# Designing a Two-Helix Binder for a Prostaglandin Dehydrogenase

The target is a gastropod 15-hydroxyprostaglandin dehydrogenase, an enzyme that oxidizes prostaglandins using NAD(+). The chosen site poses a mixed chemical problem. Much of it is greasy, with several methionines and an isoleucine exposed on helices, but lysine, arginine, aspartate and asparagine lie among them. A binder must cover the nonpolar surface while giving the charged and polar groups suitable partners. Structures and binding changes alike are computed here, and no experiment has confirmed them.

Target sequence: MSVANKVAMVTGAAQGIGRAASEVLLKNGASVMLADMNEMQGASTLADLSQQFGKSRVAFVKCDITKQDQLDAAFATTKSTLGGIDIVFNNAGIGDEGNGWELTVDVNVKGTMKATKTALDHLRKDKGGRGGVIVNMASMAGLNPNPCGPVYCATKAAVIMFSRCWAMNPDVSANGVRINVLAPAFVDTDLLKGLQGGAGINRPDIAAKMVQMVGVMSVEQLAEAFMELVTDDTKTNAVLTISANTGKAYYGQ

Starting binder, the first reference: RRRRRLTIDEEMQMFFERVQAFEEARREAGLDGEDPEEAFNEFADNFIRKFEKYRRTGDLDVLEAD

Predicted starting complex, target first:
């Protein structure tokens, strides 16, 4: 599937993987709604991408994915501003294991679940949509237990299971929607920098050595993996894993 | 048995199993209070060196514990 003239909504789009995915979508002819709760960073990213790709193809909406009313507004604004919605990348996530661990659950689990259910209401043909694809950002942490980040691991496992449950629902596929999961190891992002700084994780010394051993990918590599899940119409109920040293693989195959 | 490349899952599990074994061995020897940060770093750096050699050669035998 070409993304030319398609409309994408990307959460966590002000920076990191979300920004990189938005850039690749724009480069390939899509229009993109950048959704993020950080208004200042979002405005900066919007300015950069508008200059590069034109003002009519990119927009920004402030959205806290834990708030249903903000999700509803973000989807409505995407449709009214950009003319529809075909691609949803649920990429927003955080990794606090300390005093903010409950917020990590609220964002990664409840927020992603709300965003996915809201996306289904807008994409499904029987609900007035035009079909499309949802990609949910998980992690290798959702597939492999590790002692350093038990909350993060649990939340990413929940995202994977939830996504697979919806992807196998015959009413979803019958109404033109694919759902896939992207599950990377370590990527050069502010999330990783927080982890390396000991953001309330268990045994940050073990975590630092694990990162060194596994290696760190660029956000551009993740944007390319995201595009594979979007453009390959044969991919539904897929979990794409990727790491610096072992490359891409579809989990369970 | 044929040689094969480890998956990322297997790499991460091997690392955590080796860390667990290292720390259990130190507790059993009564050494767990002696320079724990230095001891862990020395162990981890040595394992990473062996792992990098495995990555270059494909030779799983270089990852043998001891």
């Amino acid at each position: 599937m070409s993304v030319a003239n398609k409309v994408a909504m990307v959460t966590g789009a002000a920076q990191g993987i979300g920004r990189a995915a938005s850039e690749v979508l724009l480069k390939n002819g899509a229009s993109v709604m950048l959704a993020d709760m950080n208004e200042m960073q979002g405005a900066s990213t919007l300015a950069d991408l508008s200059q590069q790709f034109g003002k009519s193809r990119v927009a920004f909406v402030k959205c806290d994915i834990t708030k249903q009313d903000q999700l509803d507004a973000a989807f409505a604004t995407t449709k009214s501003t950009l003319g529809g919605i075909d691609i949803v990348f649920n990429n927003a996530g955080i990794g606090d294991e300390g005093n903010g661990w409950e917020l990590t659950v609220d964002v990664n689990v409840k927020g992603t679940m709300k965003a996915t259910k809201t996306a289904l209401d807008h994409l499904r043909k029987d609900k007035g949509g035009r079909g499309g694809v949802i990609v949910n950002m998980a992690s290798m942490a959702g597939l492999n237990p590790n002692p350093c980040g038990p909350v993060y691991c649990a939340t990413k496992a929940a995202v994977i299971m939830f996504s697979r449950c919806w992807a196998m629902n015959p009413d979803v596929s019958a109404n033109g929607v694919r759902i896939n999961v992207l599950a990377p190891a370590f990527v050069d992002t502010d999330l990783l920098k927080g982890l390396q700084g000991g953001a309330g994780i268990n045994r940050p010394d073990i975590a630092a050595k694990m990162v060194q051993m596994v290696g760190v990918m660029s956000v551009e590599q993740l944007a390319e993996a995201f595009m594979e899940l979007v453009t390959d119409d044969t991919k539904t109920n897929a979990v794409l894993t990727i790491s610096a040293n072992t490359g891409k693989a579809y989990y369970g195959q | 048995r044929r040689r094969r490349r480890l998956t990322i899952d297997e790499e991460m599990q091997m690392f955590f199993e080796r860390v667990q074994a290292f720390e259990e061995a130190r507790r059993e020897a009564g050494l767990d209070g002696e320079d724990p940060e230095e001891a862990f770093n020395e162990f981890a750096d040595n394992f990473i060196r062996k792992f990098e050699k495995y990555r270059r050669t494909g030779d799983l035998d270089v990852l043998e514990a001891d």

## Where the Two Helices Meet the Target

The binder is a minibinder that lays two helices on the site. Helix 1 carries I8, D9, F15, F16, V19 and E23; helix 2 carries F40, N41, A44, D45, F47, I48, F51 and R55.

Trial 1 combines E11S on helix 1 with D45E and I48H on helix 2. The triple variant of this binder is predicted to be a far weaker binder than the reference, which stays. In the reference, D45 forms a salt bridge with target K209, I48 covers K209, Q212 and M213, and E11 makes only slight contact with M213 and T246. The variant has no reliable modelled placement, so its new contacts cannot be read. One plausible factor is histidine's polarity beside M213, but the three changes are not separated.

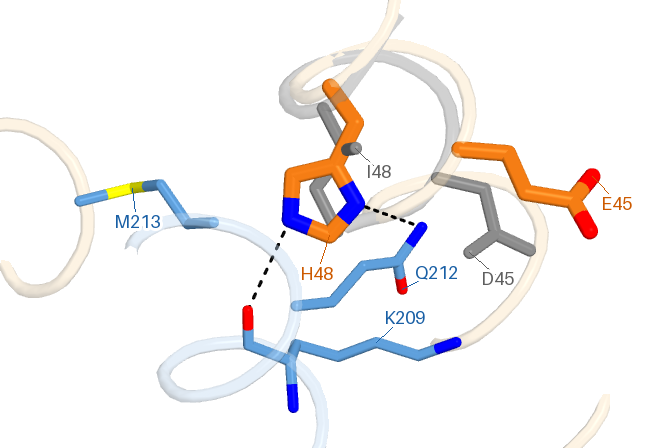
Close-up of I48H and D45E, with the old side chains gray, the new ones orange, and target residues K209, Q212 and M213 blue. Dashes in these pictures mark polar contacts in a single prediction; the text counts only contacts that most of the models share.

Trial 2 makes three substitutions, F15Y, F47M and I48V. In terms of binding the target, this set presumably makes the binder inferior to the reference, by a plain predicted margin, and it is set aside. Y15 keeps all of F15's contacts, with I206, K209, M210 and M213, and its side chain adds a hydrogen bond to the backbone of I206. On helix 2, M47 loses F47's steady contact with M213, and V48 keeps only Q212. The smaller valine may simply cover less surface, though the trial cannot divide the loss between positions.

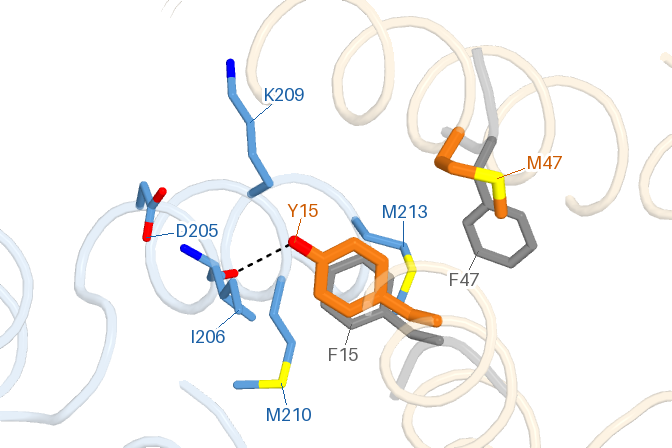
Close-up of F15Y and F47M beside target residues D205, I206, K209, M210 and M213.

Trial 3 changes one residue, L6S, in the loop before helix 1. L6S is predicted to leave binding to the target essentially unchanged, and the reference stays. L6 only grazes T246, and S6 has no lasting contact at all. Nearby, M12 gains M210 and M213 while F15 loses I206 and M210. A residue that contributes so little can probably be exchanged at little cost.

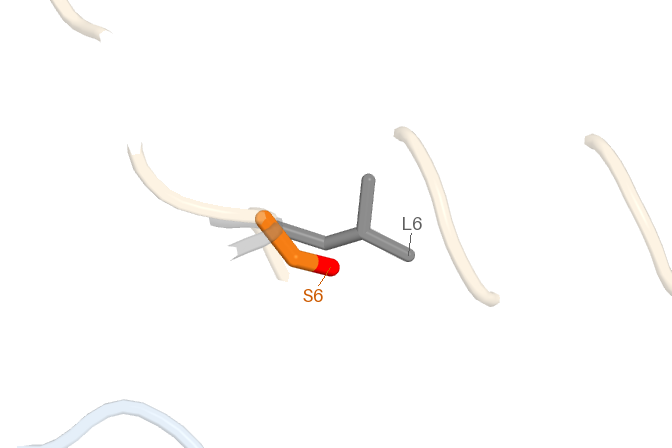
Close-up of L6S, where no target residue is close enough to be drawn.

## Position 15 and Its Surroundings

Trial 4 tests F15N alone. The F15N variant of this binder is predicted to be a far weaker binder than the reference, which is kept. F15 lies in the middle of helix 1's contacts, against I206, K209, M210 and M213. With asparagine there, the model no longer gives a dependable pose. The likely reason is that a small polar side chain is a poor replacement for a large aromatic one among methionines.

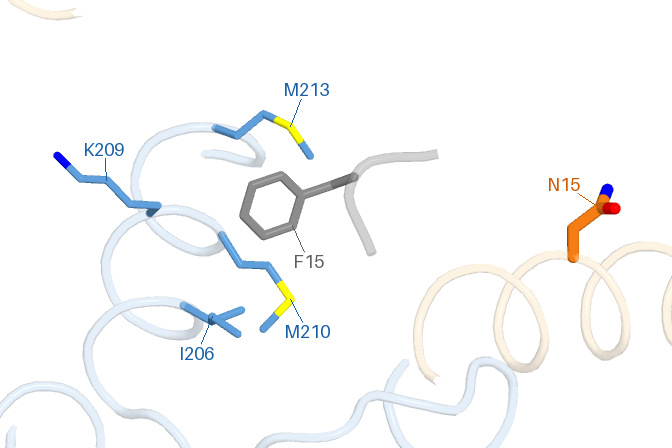
Close-up of F15N, laid onto the earlier design's pose, with target residues I206, K209, M210 and M213.

Trial 5 combines Q13W and E23S on helix 1 with R55K on helix 2. In terms of binding the target, the set presumably makes the binder inferior to the reference, a plain loss in the prediction, and the reference stands. W13 finds no stable partner, while Q13 had only brushed N144. S23 gives up E23's salt bridge with target R203, as an uncharged side chain must. K55 keeps only faint contact with M213 and N245, where R55 had hydrogen-bonded to the backbone of M213 and rested on N245. Which loss matters most is unresolved.

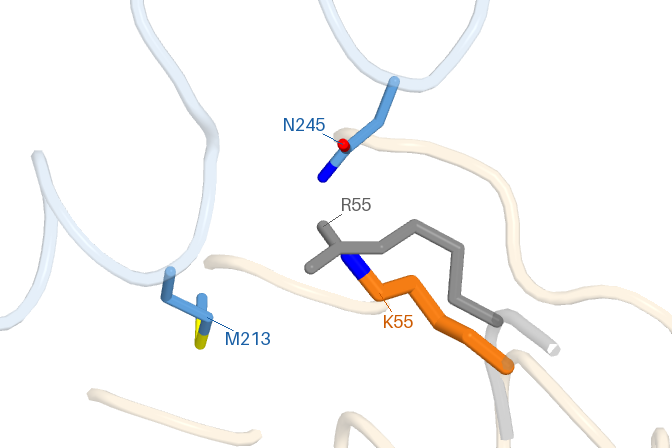
Close-up of R55K with target residues M213 and N245.

Trial 6 isolates F15Y. By prediction, F15Y leaves binding to the target about unchanged, so the reference remains. Y15 retains all four of F15's partners and again adds the hydrogen bond to the backbone of I206. The aromatic ring seems to be what counts, with the added hydroxyl bringing no visible net gain. This also suggests that trial 2's loss came from F47M, I48V or the combination, rather than from F15Y by itself.

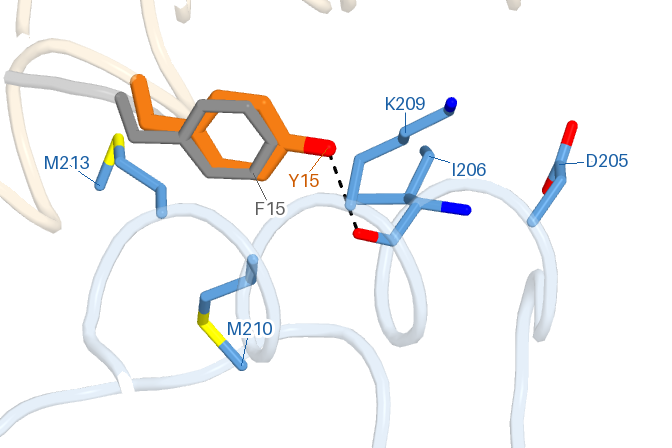
Close-up of F15Y alone, with target residues D205, I206, K209, M210 and M213.

Trial 7 brings together L6H, D45S and F47M. The triple variant of this binder is predicted to be a far weaker binder than the reference, which is unchanged. S45 only skims K209, M47 has no lasting contact in place of F47's hold on M213, and F15 loses I206. H6 makes no steady contact either. Serine has no charge to pair with the lysine, which may explain part of the loss.

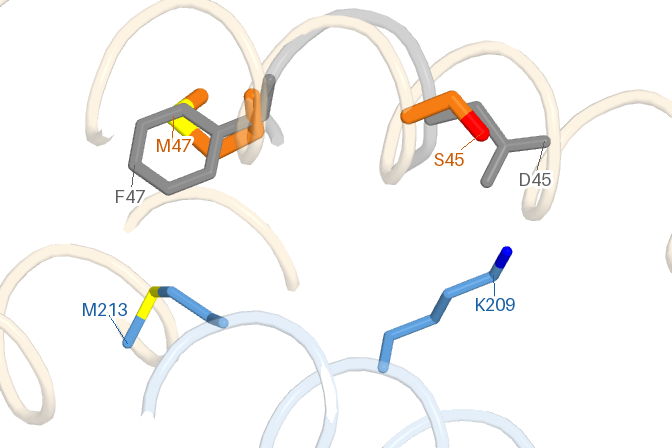
Close-up of D45S and F47M with target residues K209 and M213.

## Phenylalanines on Both Helices

Trial 8 joins F16L on helix 1 to D45S and I48P on helix 2. In terms of binding the target, the set presumably makes the binder far inferior to the reference, as computed, and is not carried forward. F16 covers N146, P147, I206 and M210 in the reference. The variant's placement is too uncertain to show what replaces those contacts. Proline is a well-known helix breaker, so I48P may disturb helix 2 itself, but F16L and D45S could contribute too.

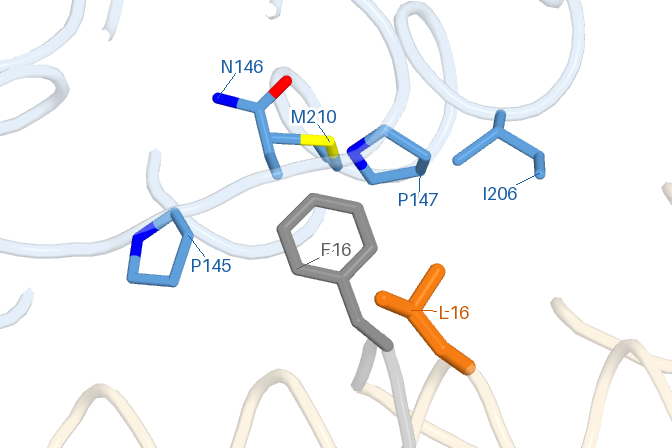
Close-up of F16L with target residues P145, N146, P147, I206 and M210.

Trial 9 combines L6N, F15Y and F40T. Together they are predicted to weaken binding to the target greatly, and the reference holds. F40, on helix 2, sits against D205, I206 and K209. No trustworthy pose emerges for the variant. Since F15Y alone changes little, suspicion falls on F40T, where a small, partly polar side chain replaces a large aromatic one; L6N or an interplay remains possible.

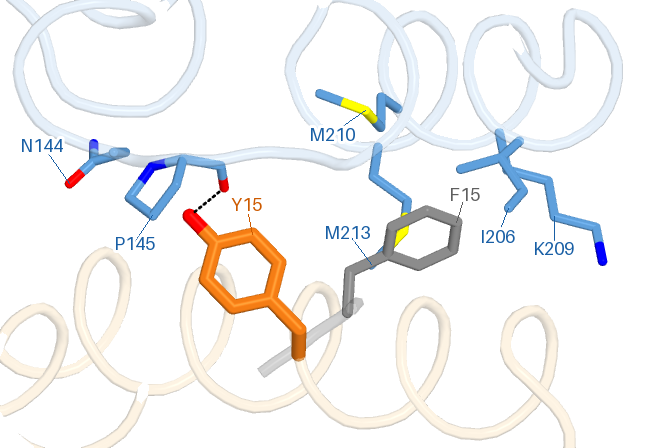
Close-up of F15Y as it occurs in trial 9, with target residues N144, P145, I206, K209, M210 and M213.

Trial 10 places E11D, F15R and E23K on helix 1. This variant of the binder is predicted to be far weaker than the reference, which stays in place. The modelled pose is again unreliable. Two charge problems stand out: R15 would put a positive charge where F15 touches K209, and K23 would face R203 with a like charge instead of E23's opposite one.

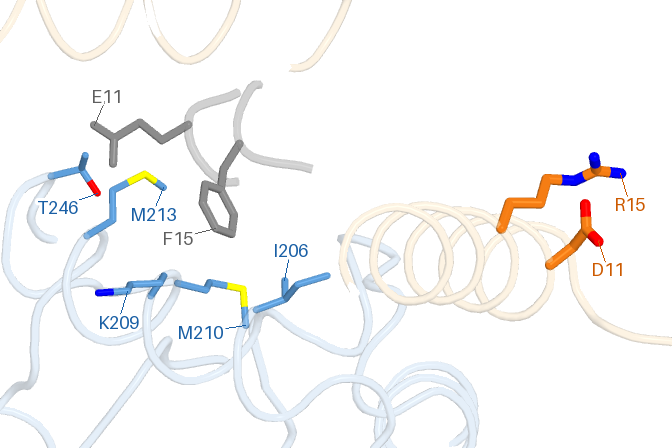
Close-up of F15R and E11D, laid onto the earlier design's pose, with target residues I206, K209, M210, M213 and T246.

Trial 11 returns to a single substitution, F15L. In terms of binding the target, F15L presumably makes the binder inferior to the reference, a plain predicted drop, and it is discarded. L15 keeps M210 and M213 but loses I206 and K209, while M12 gains M213. Leucine is nonpolar but smaller than phenylalanine and has no ring, so greasiness alone seems insufficient here.

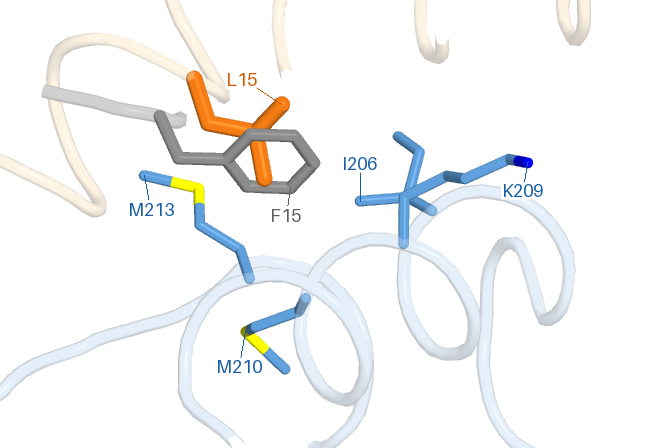
Close-up of F15L with target residues I206, K209, M210 and M213.

Trial 12 pairs D9E and E11D on helix 1 with F40Y on helix 2. The set is predicted to weaken binding to the target greatly, leaving the reference as it was. D9 had rested on N144, and F40 on D205, I206 and K209. The variant has no firm placement, and the contacts do not explain why such conservative changes cost so much. Tyrosine at 40 is therefore under suspicion, not convicted.

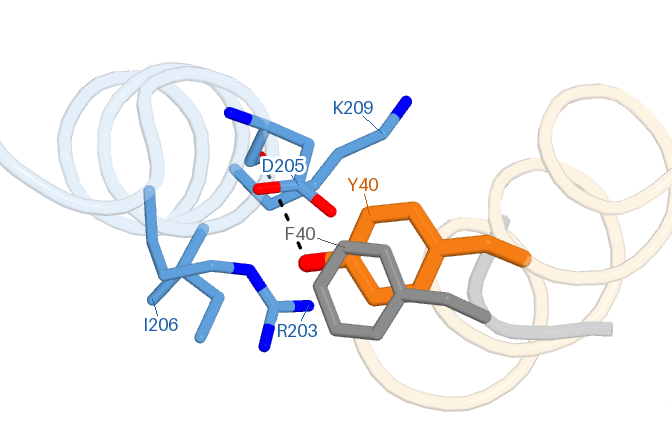
Close-up of F40Y with target residues R203, D205, I206 and K209.

## The Start of Helix 1

Trial 13 combines I8V and E23D on helix 1 with R55M on helix 2. This variant of the binder is predicted to be weaker than the reference, by a plain margin, and is dropped. V8 keeps M140 and V214 but loses S243. D23 preserves the salt bridge with R203, and M12 gains M210. M55 still touches N245, but cannot replace R55's side-chain hydrogen bond to the backbone of M213, a possible source of the loss.

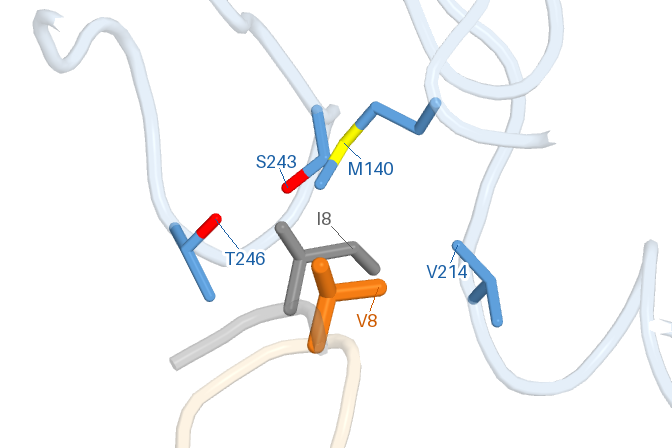
Close-up of I8V with target residues M140, V214, S243 and T246.

Trial 14 combines L6V, E11R and F16S. In terms of binding the target, the set presumably makes the binder far inferior to the reference, according to the prediction, and the reference stays. No clear pose survives. F16S is a reasonable suspect, because serine is too small and polar to replace F16's cover over P147, I206 and M210, though the companions are not excluded.

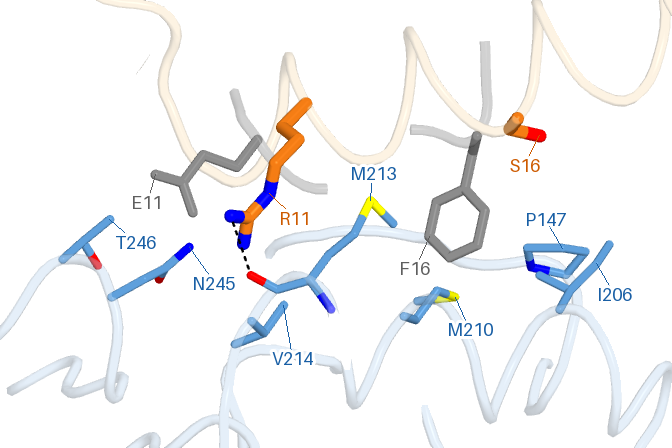
Close-up of F16S and E11R with target residues P147, I206, M210, M213, V214, N245 and T246.

Trial 15 makes D9L and E11Q on helix 1 and Y54H on helix 2. Together they are predicted to strengthen binding to the target, by a plain margin, and this variant becomes the new reference. D9 had touched only N144; L9 reaches M140, L143, N144 and Y251, and its backbone hydrogen-bonds to N144. Q11 still makes slight contact with M213 and T246, and position 54 has no steady contact before or after. I8 gains T246 and M12 gains M210, while F15 loses I206 and F47 loses M213. A nonpolar side chain beside M140 and L143 plausibly helps, though D9L was not tested alone.

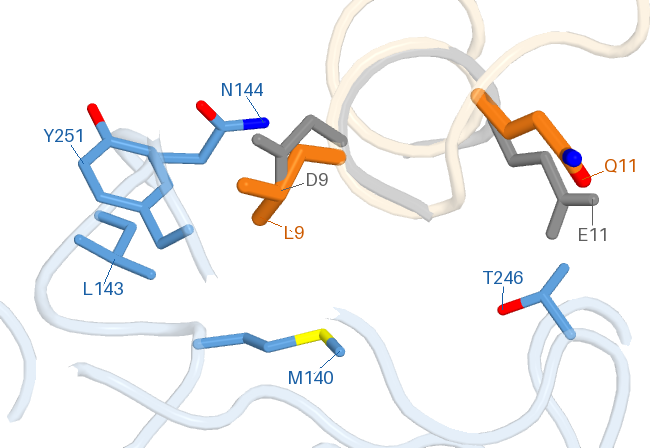
Close-up of D9L and E11Q with target residues M140, L143, N144, T246 and Y251.

Trial 16 adds I8K, F16H and F40D to the new reference. The resulting variant of the binder is predicted to be far weaker than that reference, which is retained. I8 now lies against M140, V214, S243 and T246. The model yields no convincing pose for the variant. All three substitutions replace nonpolar side chains with charged or polar ones, a likely mismatch with the greasy parts of the site, but their shares are unknown.

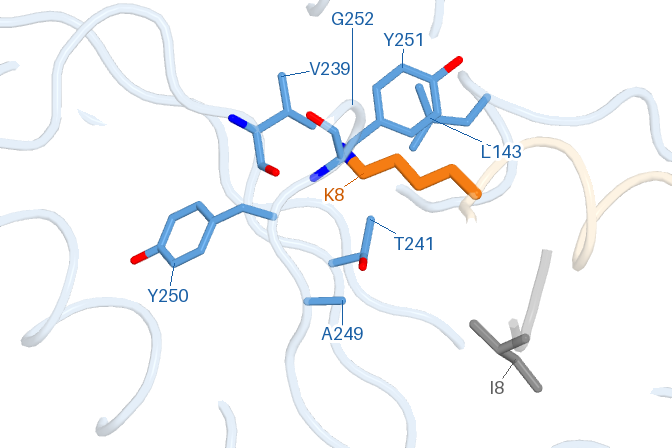
Close-up of I8K, laid onto the earlier design's pose, with target residues including L143, V239, T241, A249 and Y251.

## The Methionine Surface

Trial 17 tests F15I alone. In terms of binding the target, F15I presumably makes the binder far inferior to the reference, by prediction, and is rejected. I15 keeps M210 and M213 and gains V214, but loses K209. The whole pose shifts: I8 leaves V214 and S243 for G247, K248 and A249, and L9 loses M140. Isoleucine is nonpolar but lacks the aromatic ring, and may not hold the helix in the same position.

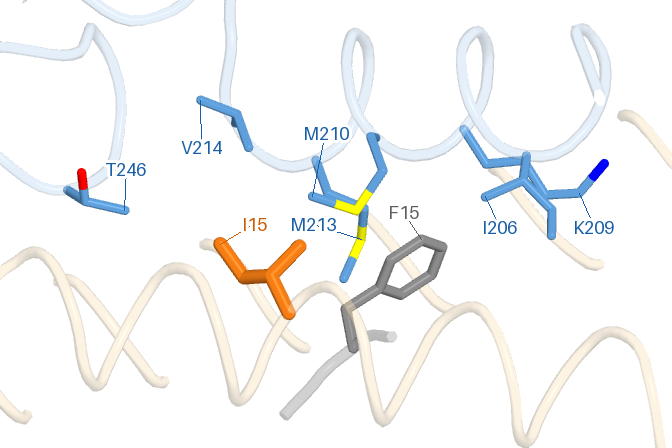
Close-up of F15I with target residues I206, K209, M210, M213, V214 and T246.

Trial 18 tests F51M alone, on helix 2. F51M is predicted to strengthen binding to the target, again plainly, and it becomes the reference. M51 touches M213 just as F51 did. Elsewhere, F15 regains I206 and F47 regains M213. Methionine is nonpolar and flexible, so it may keep its own contact while letting its neighbors settle better.

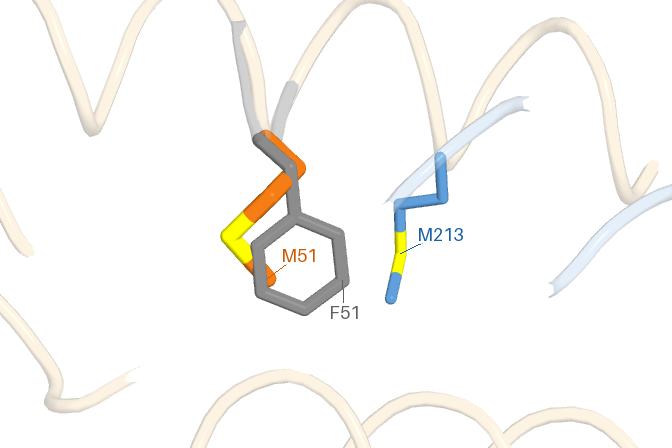
Close-up of F51M with target residue M213.

The best design overall is this one, carrying D9L, E11Q, Y54H and F51M. It is predicted to bind far better than the starting binder, with a confidently modelled interface.

Final binder: RRRRRLTILEQMQMFFERVQAFEEARREAGLDGEDPEEAFNEFADNFIRKMEKHRRTGDLDVLEAD

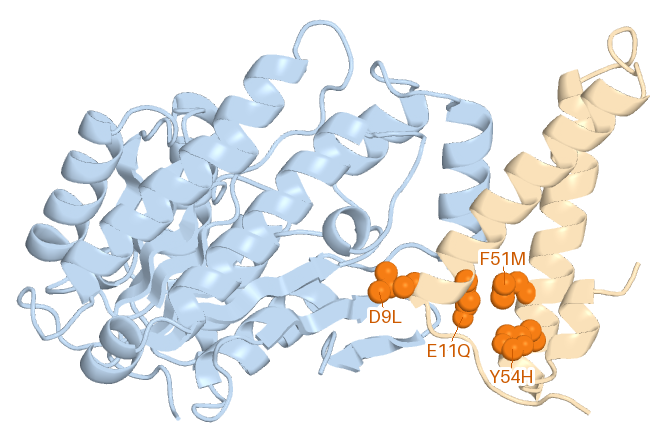
The whole final complex, with the target pale blue, the binder pale orange, and the side chains that differ from the start shown as orange spheres.

## What This Site Wants from a Binder

The predictions favor an aromatic side chain at binder position 15, the best-tested point. Phenylalanine and tyrosine come out about equal, leucine is worse, and isoleucine and asparagine are far worse, each tested alone. The advice to keep phenylalanine at 16 and 40 is more tentative, because every replacement there came in a losing combination.

Near target M140 and L143, the predictions favor nonpolar residues: isoleucine at 8 and leucine at 9, the latter supported only as part of a successful set. Around target M213, methionine at 51 is preferred to phenylalanine in a direct test. That preference does not carry over to 47, where methionine appeared only in losing sets. Isoleucine at 48 is likewise the safer choice.

The charged rim calls for matched partners. An acid at 23 can pair with R203, aspartate at 45 pairs with K209, and arginine at 55 hydrogen-bonds to the backbone of M213. Changes at these positions were never isolated, so their individual worth remains uncertain. Position 6 has more freedom, since serine there changes little.

What the predictions advise against is placing polar or charged side chains on the greasy surface, putting positive charge beside K209 or R203, and assuming that any nonpolar residue can stand in for an aromatic ring.